Scientist: The target is a BolA family transcriptional regulator from Gammaproteobacteria: MSIQQSINASLKESFNPTELIIKNQSHLHKNHDEYRENSHFSVTIVSKCFEGISRINRHKMVYNSLRALLKKNIHALKIKAMTPQEYS

The starting nanobody, numbered sequentially along its chain, is: QVQLQESGGGLVQAGGSLTLSCAVSGLTDSLLDMGWFRQAPGKEREFVAAINLVLDSTYYTDSVKGRFTISRDNAKNTVFLQMNSLKPEDTAVYYCAATSEMLINGVENPEYYDYWGQGTQVTVSS

Computed backbone of the complex, before any changes:
């Protein structure tokens, strides 16, 4: 299972999102001395689970759900967690 | 919209100290990461320091570690850069930057920041 597939599976299981957009942006950083593929990701996650939860706390929830994956081959991660109302 | 206003720059002798402030106005609750960048004449803008507003973790470029401290004042929506033991090499325009995305690593990449201040000049004389 790829790192991107693992991120997708973890976030779907944890948050049942209405939207989940994961972009692999590793190729935009080829100028680094690191040549690891699948190391840079952007995640937009939209879920009703975030309703009534502060921006700080919802991002902590997402971070915690991904902690094991962040220890492996993810060099950089951008996260934006939104409610369905904020996304529309 | 979010607006960033730097202050605290100026002329200081080598070995001296300055505190830069970045006042945030507008939709301040949306910001999750903030940082400081600097640009010397004829050079590219370079990363100085960042703070993750979700985790309160801080990051510094190697040349400023032990001399600079980034911090925030939650009550005033202000981020600070305390600069001690200043060197002529620290002379630059300093820019505050912010984003509404949570950044886990990669904080040194200016392309990840959505909002920028107009900059404040820091000049360190020998």
């Amino acid at each position: 299972m790829s790192i991107q597939q693992s991120i997708n599976a973890s976030l779907k299981e944890s948050f049942n999102p209405t939207e989940l957009i994961i972009k692999n942006q590793s190729h935009l950083h080829k100028n680094h001395d690191e040549y690891r593929e699948n190391s840079h990701f952007s995640v937009t996650i939209v879920s009703k689970c975030f309703e009534g939860i502060s921006r700080i706390n919802r991002h902590k929830m997402v971070y915690n759900s991904l902690r094991a994956l962040l220890k492996k081959n993810i060099h950089a991660l951008k996260i934006k967690a939104m409610t369905p109302q904020e996304y529309s | 919209q979010v607006q960033l206003q730097e202050s605290g720059g100026g002329l200081v002798q080598a070995g001296g100290s300055l505190t830069l402030s970045c006042a945030v106005s507008g939709l301040t609750d949306s910001l999750l990461d903030m940082g400081w960048f600097r640009q010397a004449p004829g050079k590219e803008r370079e990363f100085v320091a960042a703070i993750n507003l979700v985790l309160d973790s801080t990051y510094y470029t190697d040349s400023v570690k032990g001399r600079f401290t980034i911090s925030r004042d939650n009550a005033k929506n202000t981020v600070f850069l305390q600069m001690n033991s200043l060197k002529p090499e620290d002379t630059a325009v300093y820019y505050c930057a912010a984003t509404s995305e949570m950044l886990i690593n990669g904080v040194e990449n200016p392309e990840y920041y959505d909002y920028w201040g107009q900059g404040t000049q820091v000049t360190v004389s020998s």

Where does it sit?

Colleague: Its CDR1 and CDR2 loops meet the target helix carrying His59, Lys60 and Tyr63, while CDR3 runs along the target strand from Ala76 to Lys80. All structures and binding effects here are computed estimates, untested by experiment.

Scientist: What does Val54→Tyr + Leu55→Phe + Gly106→Phe do to the nanobody?

Colleague: In CDR2, Val54 touches target His59 and Lys60, and Leu55 touches Tyr63; CDR3's Gly106 grazes Ala76. Predicted affinity decreases sharply, and no reliable pose emerges. The rings may crowd the interface, though none can be blamed individually.

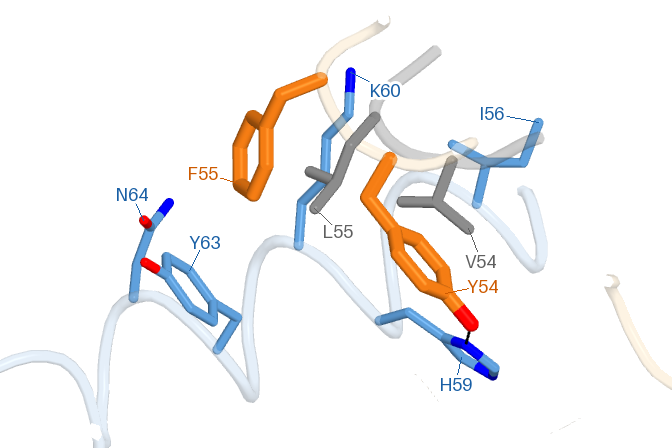
Val54→Tyr and Leu55→Phe near target His59, Lys60 and Tyr63, with old side chains gray, new ones orange and target residues blue. The close-ups each come from a single predicted structure, whose polar contacts are dashed; a bond that most other predictions lack is treated as absent in the text.

Scientist: And Asn105→Lys, in CDR3?

Colleague: Asn105 hydrogen-bonds to the target's His75 backbone and touches Ala76. The mutant ranks better and becomes the parent sequence. Lys105 bonds to the Ile74 backbone and lies against His75, so its longer reach may suit this loop.

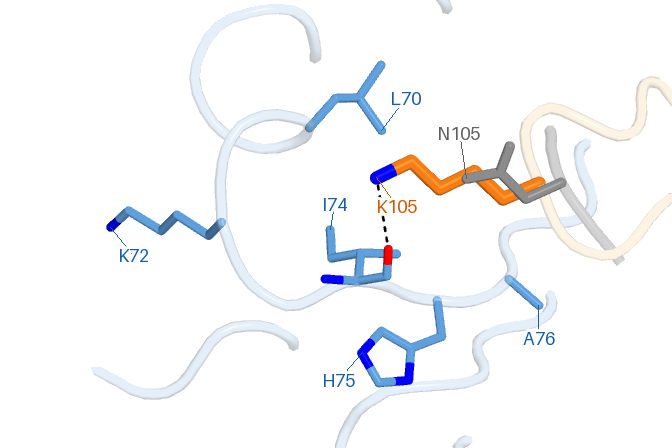
Asn105→Lys beside target Ile74, His75 and Ala76.

Scientist: What about Leu55→Gly?

Colleague: Leu55 rests against target Tyr63. The calculation strongly disfavors the mutant, and its placement is uncertain. Glycine probably gives up nonpolar contact while loosening CDR2.

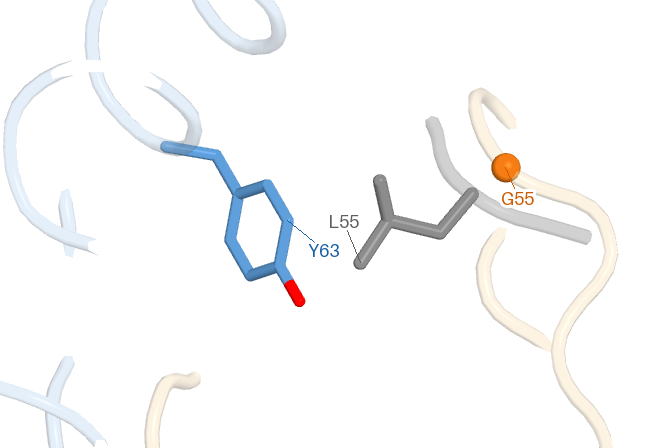
Leu55→Gly near target Tyr63, with the mutant laid onto the earlier pose.

Scientist: How does Leu53→Val + Glu101→Asp + Tyr112→Asp fare?

Colleague: CDR2's Leu53 hardly reaches target Ile56. In CDR3, Glu101 forms a salt bridge with Lys78 and touches Lys80, while Tyr112 contacts His29, Ala76 and Lys78. This is a predicted gain, and all three mutations carry forward. Val53 meets Ile56, Asp101 bridges both lysines, and Asp112 makes a backbone hydrogen bond with Lys78. The binder's Asp114 also pairs with Lys78, and its Ser30 bonds to Arg55. Acids plausibly suit this positive patch, but the credit cannot be divided.

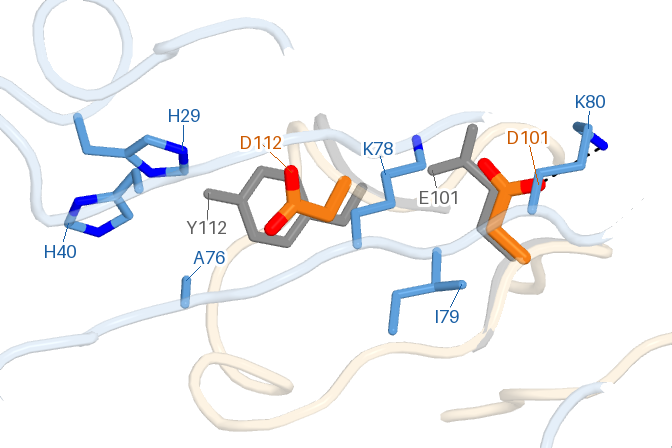
Glu101→Asp and Tyr112→Asp near target His29, Lys78 and Lys80.

Scientist: What happens with Leu32→Arg + Val54→Thr + Asp112→Glu?

Colleague: CDR1's Leu32 touches target His59, Val54 touches His59 and Lys60, and Asp112 holds Lys78. The mutant ranks far worse. Thr54 keeps its neighbors and Glu112 forms a salt bridge with Lys78, but Arg32 finds no stable partner, and the binder's Ser30 and Ser100 lose their bonds to Arg55. Added positive charge may be unwelcome near this basic helix.

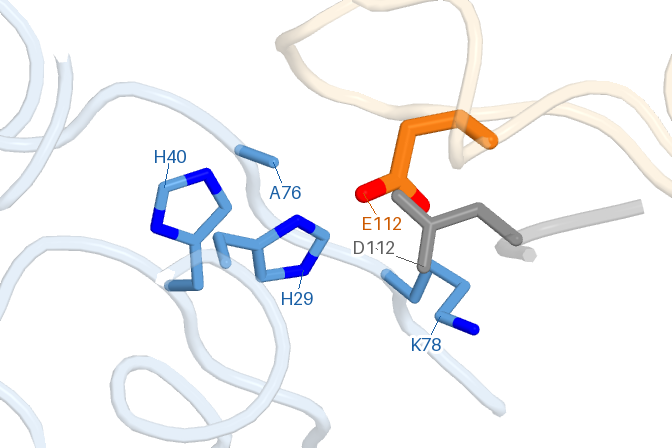
Asp112→Glu near target Ala76 and Lys78.

Scientist: And Leu32→Ser alone?

Colleague: Leu32 lies against target His59. The result is a large predicted loss. Ser32 hydrogen-bonds to His59, yet Ser30 and Ser100 again release Arg55. Leucine's bulk may help position the binder's loops.

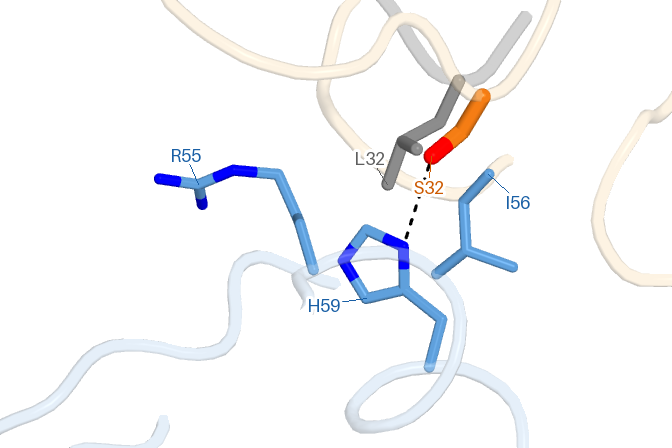
Leu32→Ser near target Arg55, Ile56 and His59.

Scientist: What about Val54→Ile + Leu55→Met + Asn109→Gln?

Colleague: Val54 contacts target His59 and Lys60, Leu55 contacts Tyr63, and CDR3's Asn109 contacts His29. Together these are expected to hurt considerably. Met55 keeps Tyr63 and Gln109 hydrogen-bonds to His29, but Ile54 trades Lys60 for Ile56, and the binder's Ser30, Leu32 and Val53 lose helix contacts. Even modest growth may upset the fit, though the cause is not isolated.

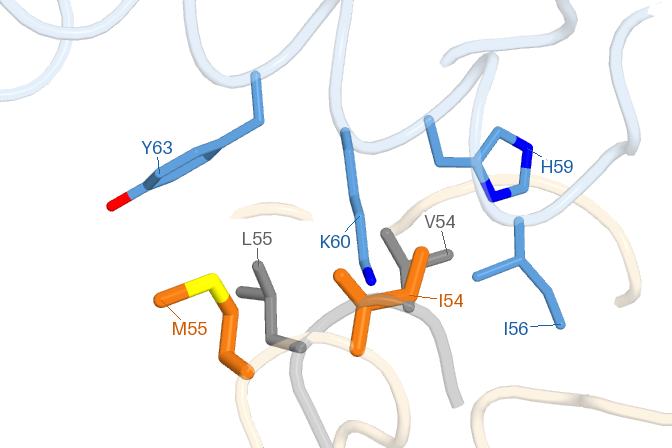
Val54→Ile and Leu55→Met near target Ile56, His59, Lys60 and Tyr63.

Scientist: How does Asp101→Asn compare?

Colleague: Asp101 pairs with target Lys78 and Lys80. Predicted affinity decreases steeply. Asn101 touches Ala76 instead, and binder hydrogen bonds to Arg55 and Lys78 disappear. Since the two side chains are similar in size, the charge is probably what matters.

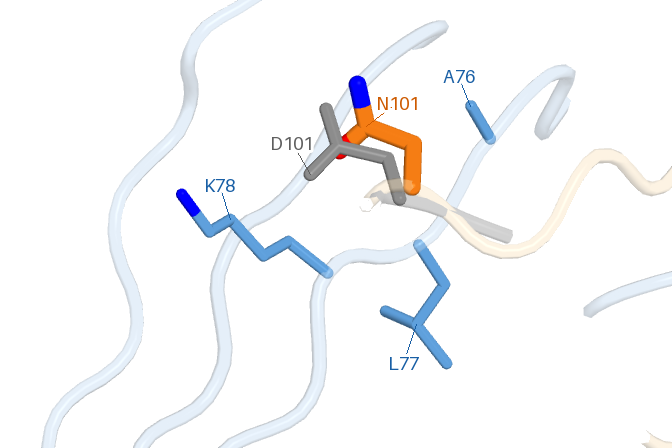
Asp101→Asn near target Ala76, Leu77 and Lys78, with the old binder laid onto the new pose.

Scientist: And Thr99→Tyr, in CDR3?

Colleague: Thr99 only brushes target Lys78. The mutant is heavily disfavored by the calculation. Tyr99 leans on Lys78, while Asp101 loses its packing there and CDR1 loses contacts with Arg55 and His59. The ring may displace a more useful partner.

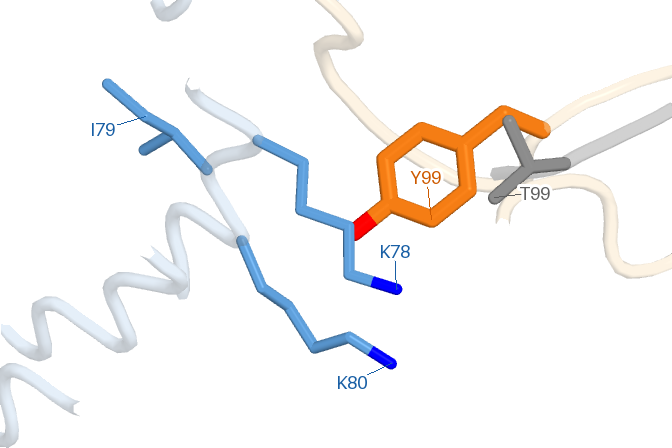
Thr99→Tyr near target Lys78, Ile79 and Lys80.

Scientist: What does Ile104→Lys do?

Colleague: CDR3's Ile104 nestles among target Tyr63, Leu70, Leu77 and Ile79, pairing backbones with Leu77. The predicted loss is large, with no dependable pose. Burying a charge in that hydrophobic pocket is likely costly.

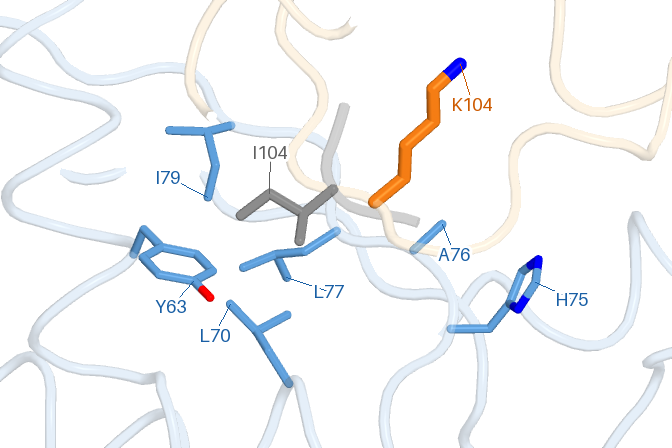
Ile104→Lys among target Tyr63, Leu70, Leu77 and Ile79.

Scientist: What about Ser100→Trp?

Colleague: CDR3's Ser100 hydrogen-bonds to target Lys80 and makes a backbone bond with Arg55. The mutant ranks worse. Trp100 keeps the Arg55 bond and rests against that residue, which apparently does not make up for the lost Lys80 bond.

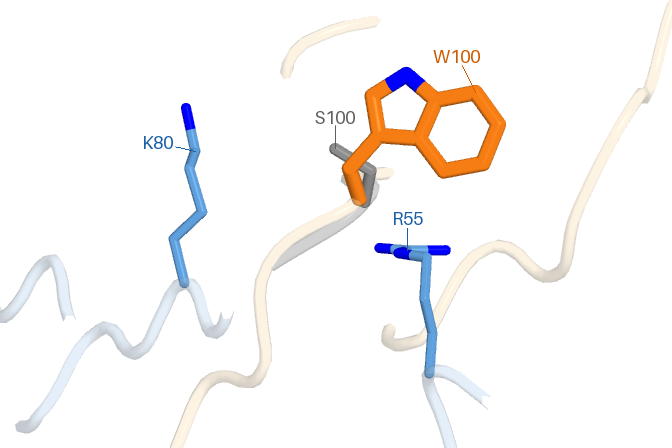
Ser100→Trp near target Arg55 and Lys80.

Scientist: And Leu32→Trp + Val54→Gly + Ile104→Thr?

Colleague: Leu32 and Val54 share target His59, and Ile104 fills the pocket by Leu77. Predicted affinity decreases greatly, and the complex cannot be modeled with confidence. Several nonpolar contacts are reshaped at once, so each mutation's share is unclear.

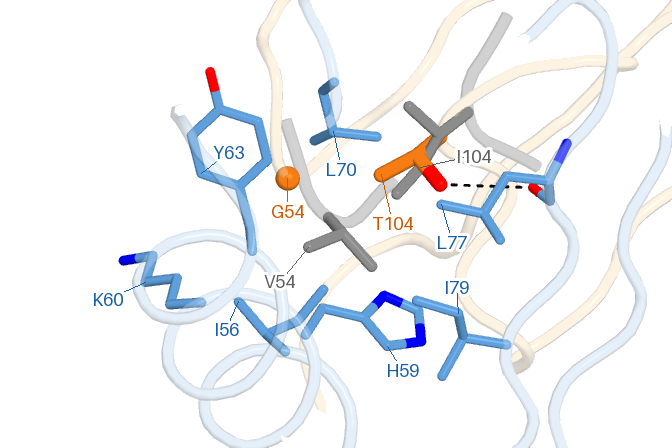
Ile104→Thr and Val54→Gly near target His59, Lys60, Tyr63 and Leu77.

Scientist: What happens with Val54→Trp by itself?

Colleague: Val54 sits against target His59 and Lys60. The calculation disfavors this by a wide margin. Trp54 meets Ile56 and His59, while the binder's Ser30, Leu32 and Val53 lose helix contacts. The ring probably pushes its neighbors away.

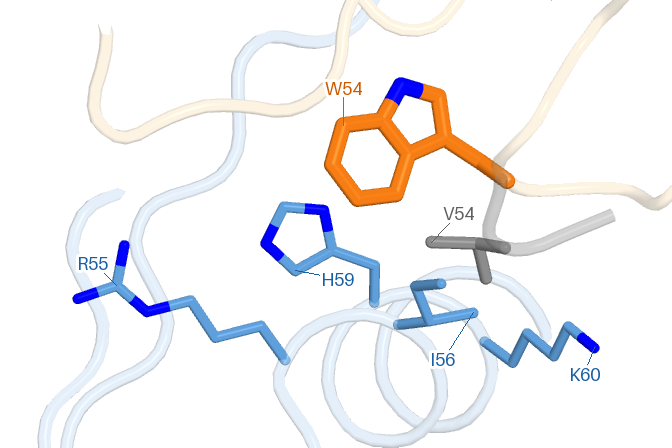
Val54→Trp near target Ile56, His59 and Lys60.

Scientist: And Val54→His?

Colleague: It replaces the same contact with target His59 and Lys60, and ranks far worse. His54 also shifts toward Ile56, and CDR1 loses contacts with Arg55 and His59 despite gains elsewhere. Valine's compact shape seems to fit best.

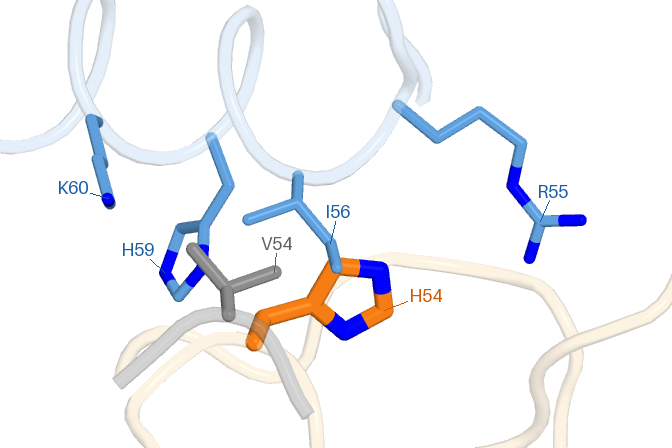
Val54→His near target Ile56, His59 and Lys60.

Scientist: How does Leu55→Pro fare?

Colleague: Leu55's partner is target Tyr63. Predicted affinity increases, making this the parent sequence. Pro55 keeps Tyr63, Val54 now reaches it too, and the binder's Ser30 and Leu31 add hydrogen bonds to Arg55, although Leu32 leaves His59 and Ile104 leaves Ile79. Unlike glycine, proline may stiffen the loop while preserving nonpolar contact.

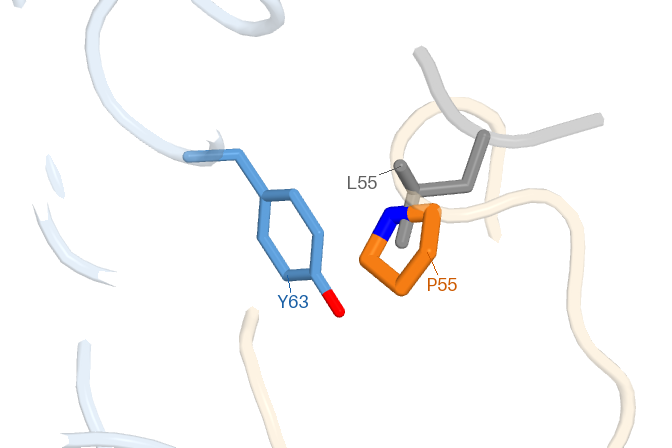
Leu55→Pro beside target Tyr63.

Scientist: What about Leu103→Tyr?

Colleague: CDR3's Leu103 lies along target Lys78. The mutation is expected to hurt badly. Tyr103 still touches Lys78, but Ser30 and Ser100 lose contacts with Arg55, and Asp101 with Ile79. The ring may nudge the binder out of position, though the local contacts explain little.

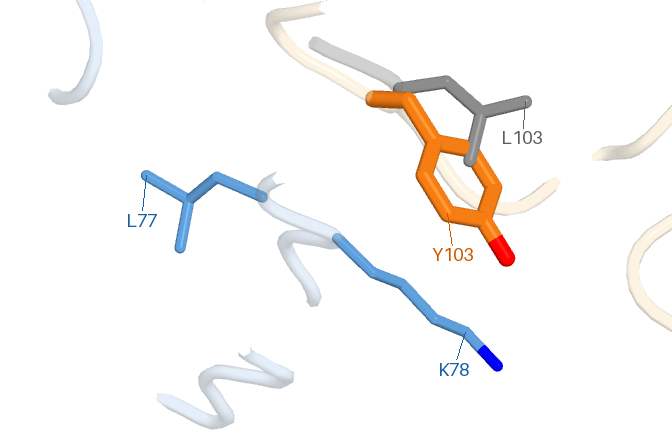
Leu103→Tyr near target Leu77 and Lys78.

Scientist: And Val53→Ala + Asp101→Tyr + Gly106→Tyr?

Colleague: Val53 touches target Ile56, Asp101 bridges Lys78 and Lys80, and Gly106 skims Ala76. This brings a large predicted loss. Ala53 keeps Ile56 and Tyr106 reaches His29, His40 and Ala76, but Tyr101 merely touches Lys80. Losing the acid is a likely cause, as with Asp101→Asn, although the other mutations may contribute.

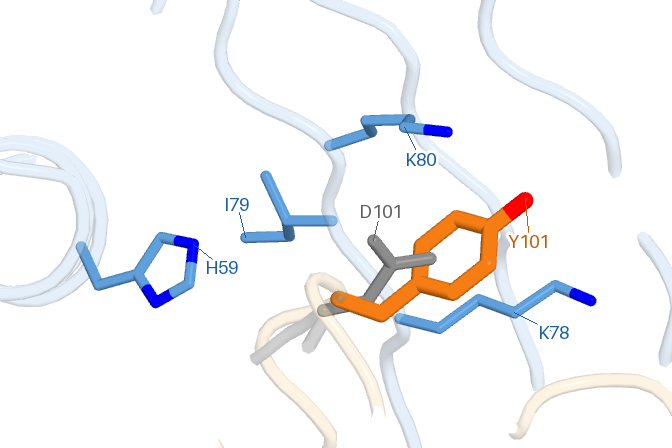
Asp101→Tyr near target Lys78, Ile79 and Lys80.

Scientist: Which design ranks best overall?

Colleague: The one carrying Leu53→Val + Leu55→Pro + Glu101→Asp + Asn105→Lys + Tyr112→Asp. It ranks far better than the start, with a confidently predicted interface: QVQLQESGGGLVQAGGSLTLSCAVSGLTDSLLDMGWFRQAPGKEREFVAAINVVPDSTYYTDSVKGRFTISRDNAKNTVFLQMNSLKPEDTAVYYCAATSDMLIKGVENPEDYDYWGQGTQVTVSS

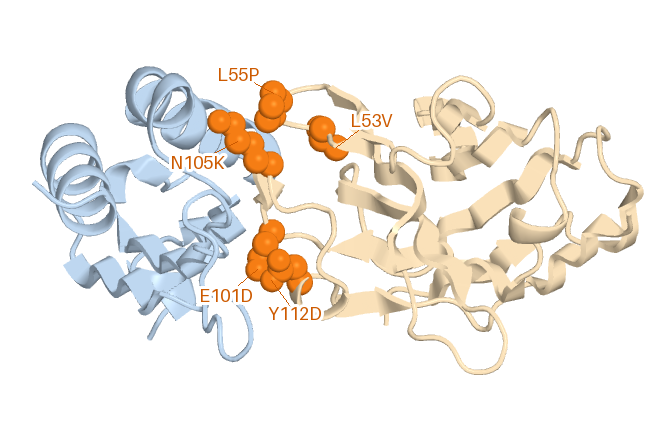
The final complex, with the target pale blue, the binder pale orange and side chains that differ from the start as orange spheres.

Scientist: So what does this target want from a binder?

Colleague: The predictions favor a CDR3 that pairs backbones with the target strand, Met102 with Ile79 and Ile104 with Leu77, while those binder side chains cover the nonpolar surface around Tyr63. They favor an acid at binder position 101 facing Lys78 and Lys80, with Asp112 and Asp114 also engaging Lys78, and lysine at 105 beside His75.

Against the target helix, they favor compact nonpolar residues, namely the binder's Val53, Val54 and Pro55, along with hydrogen bonds to Arg55 from Ser30, Leu31 and Ser100. Leucine ranks above serine at binder position 32.

They disfavor neutralizing position 101, putting charge at 104, glycine at 55, and the rings tried at 54, 99, 100 and 103. A new contact often comes with a predicted loss when it disturbs the existing fit.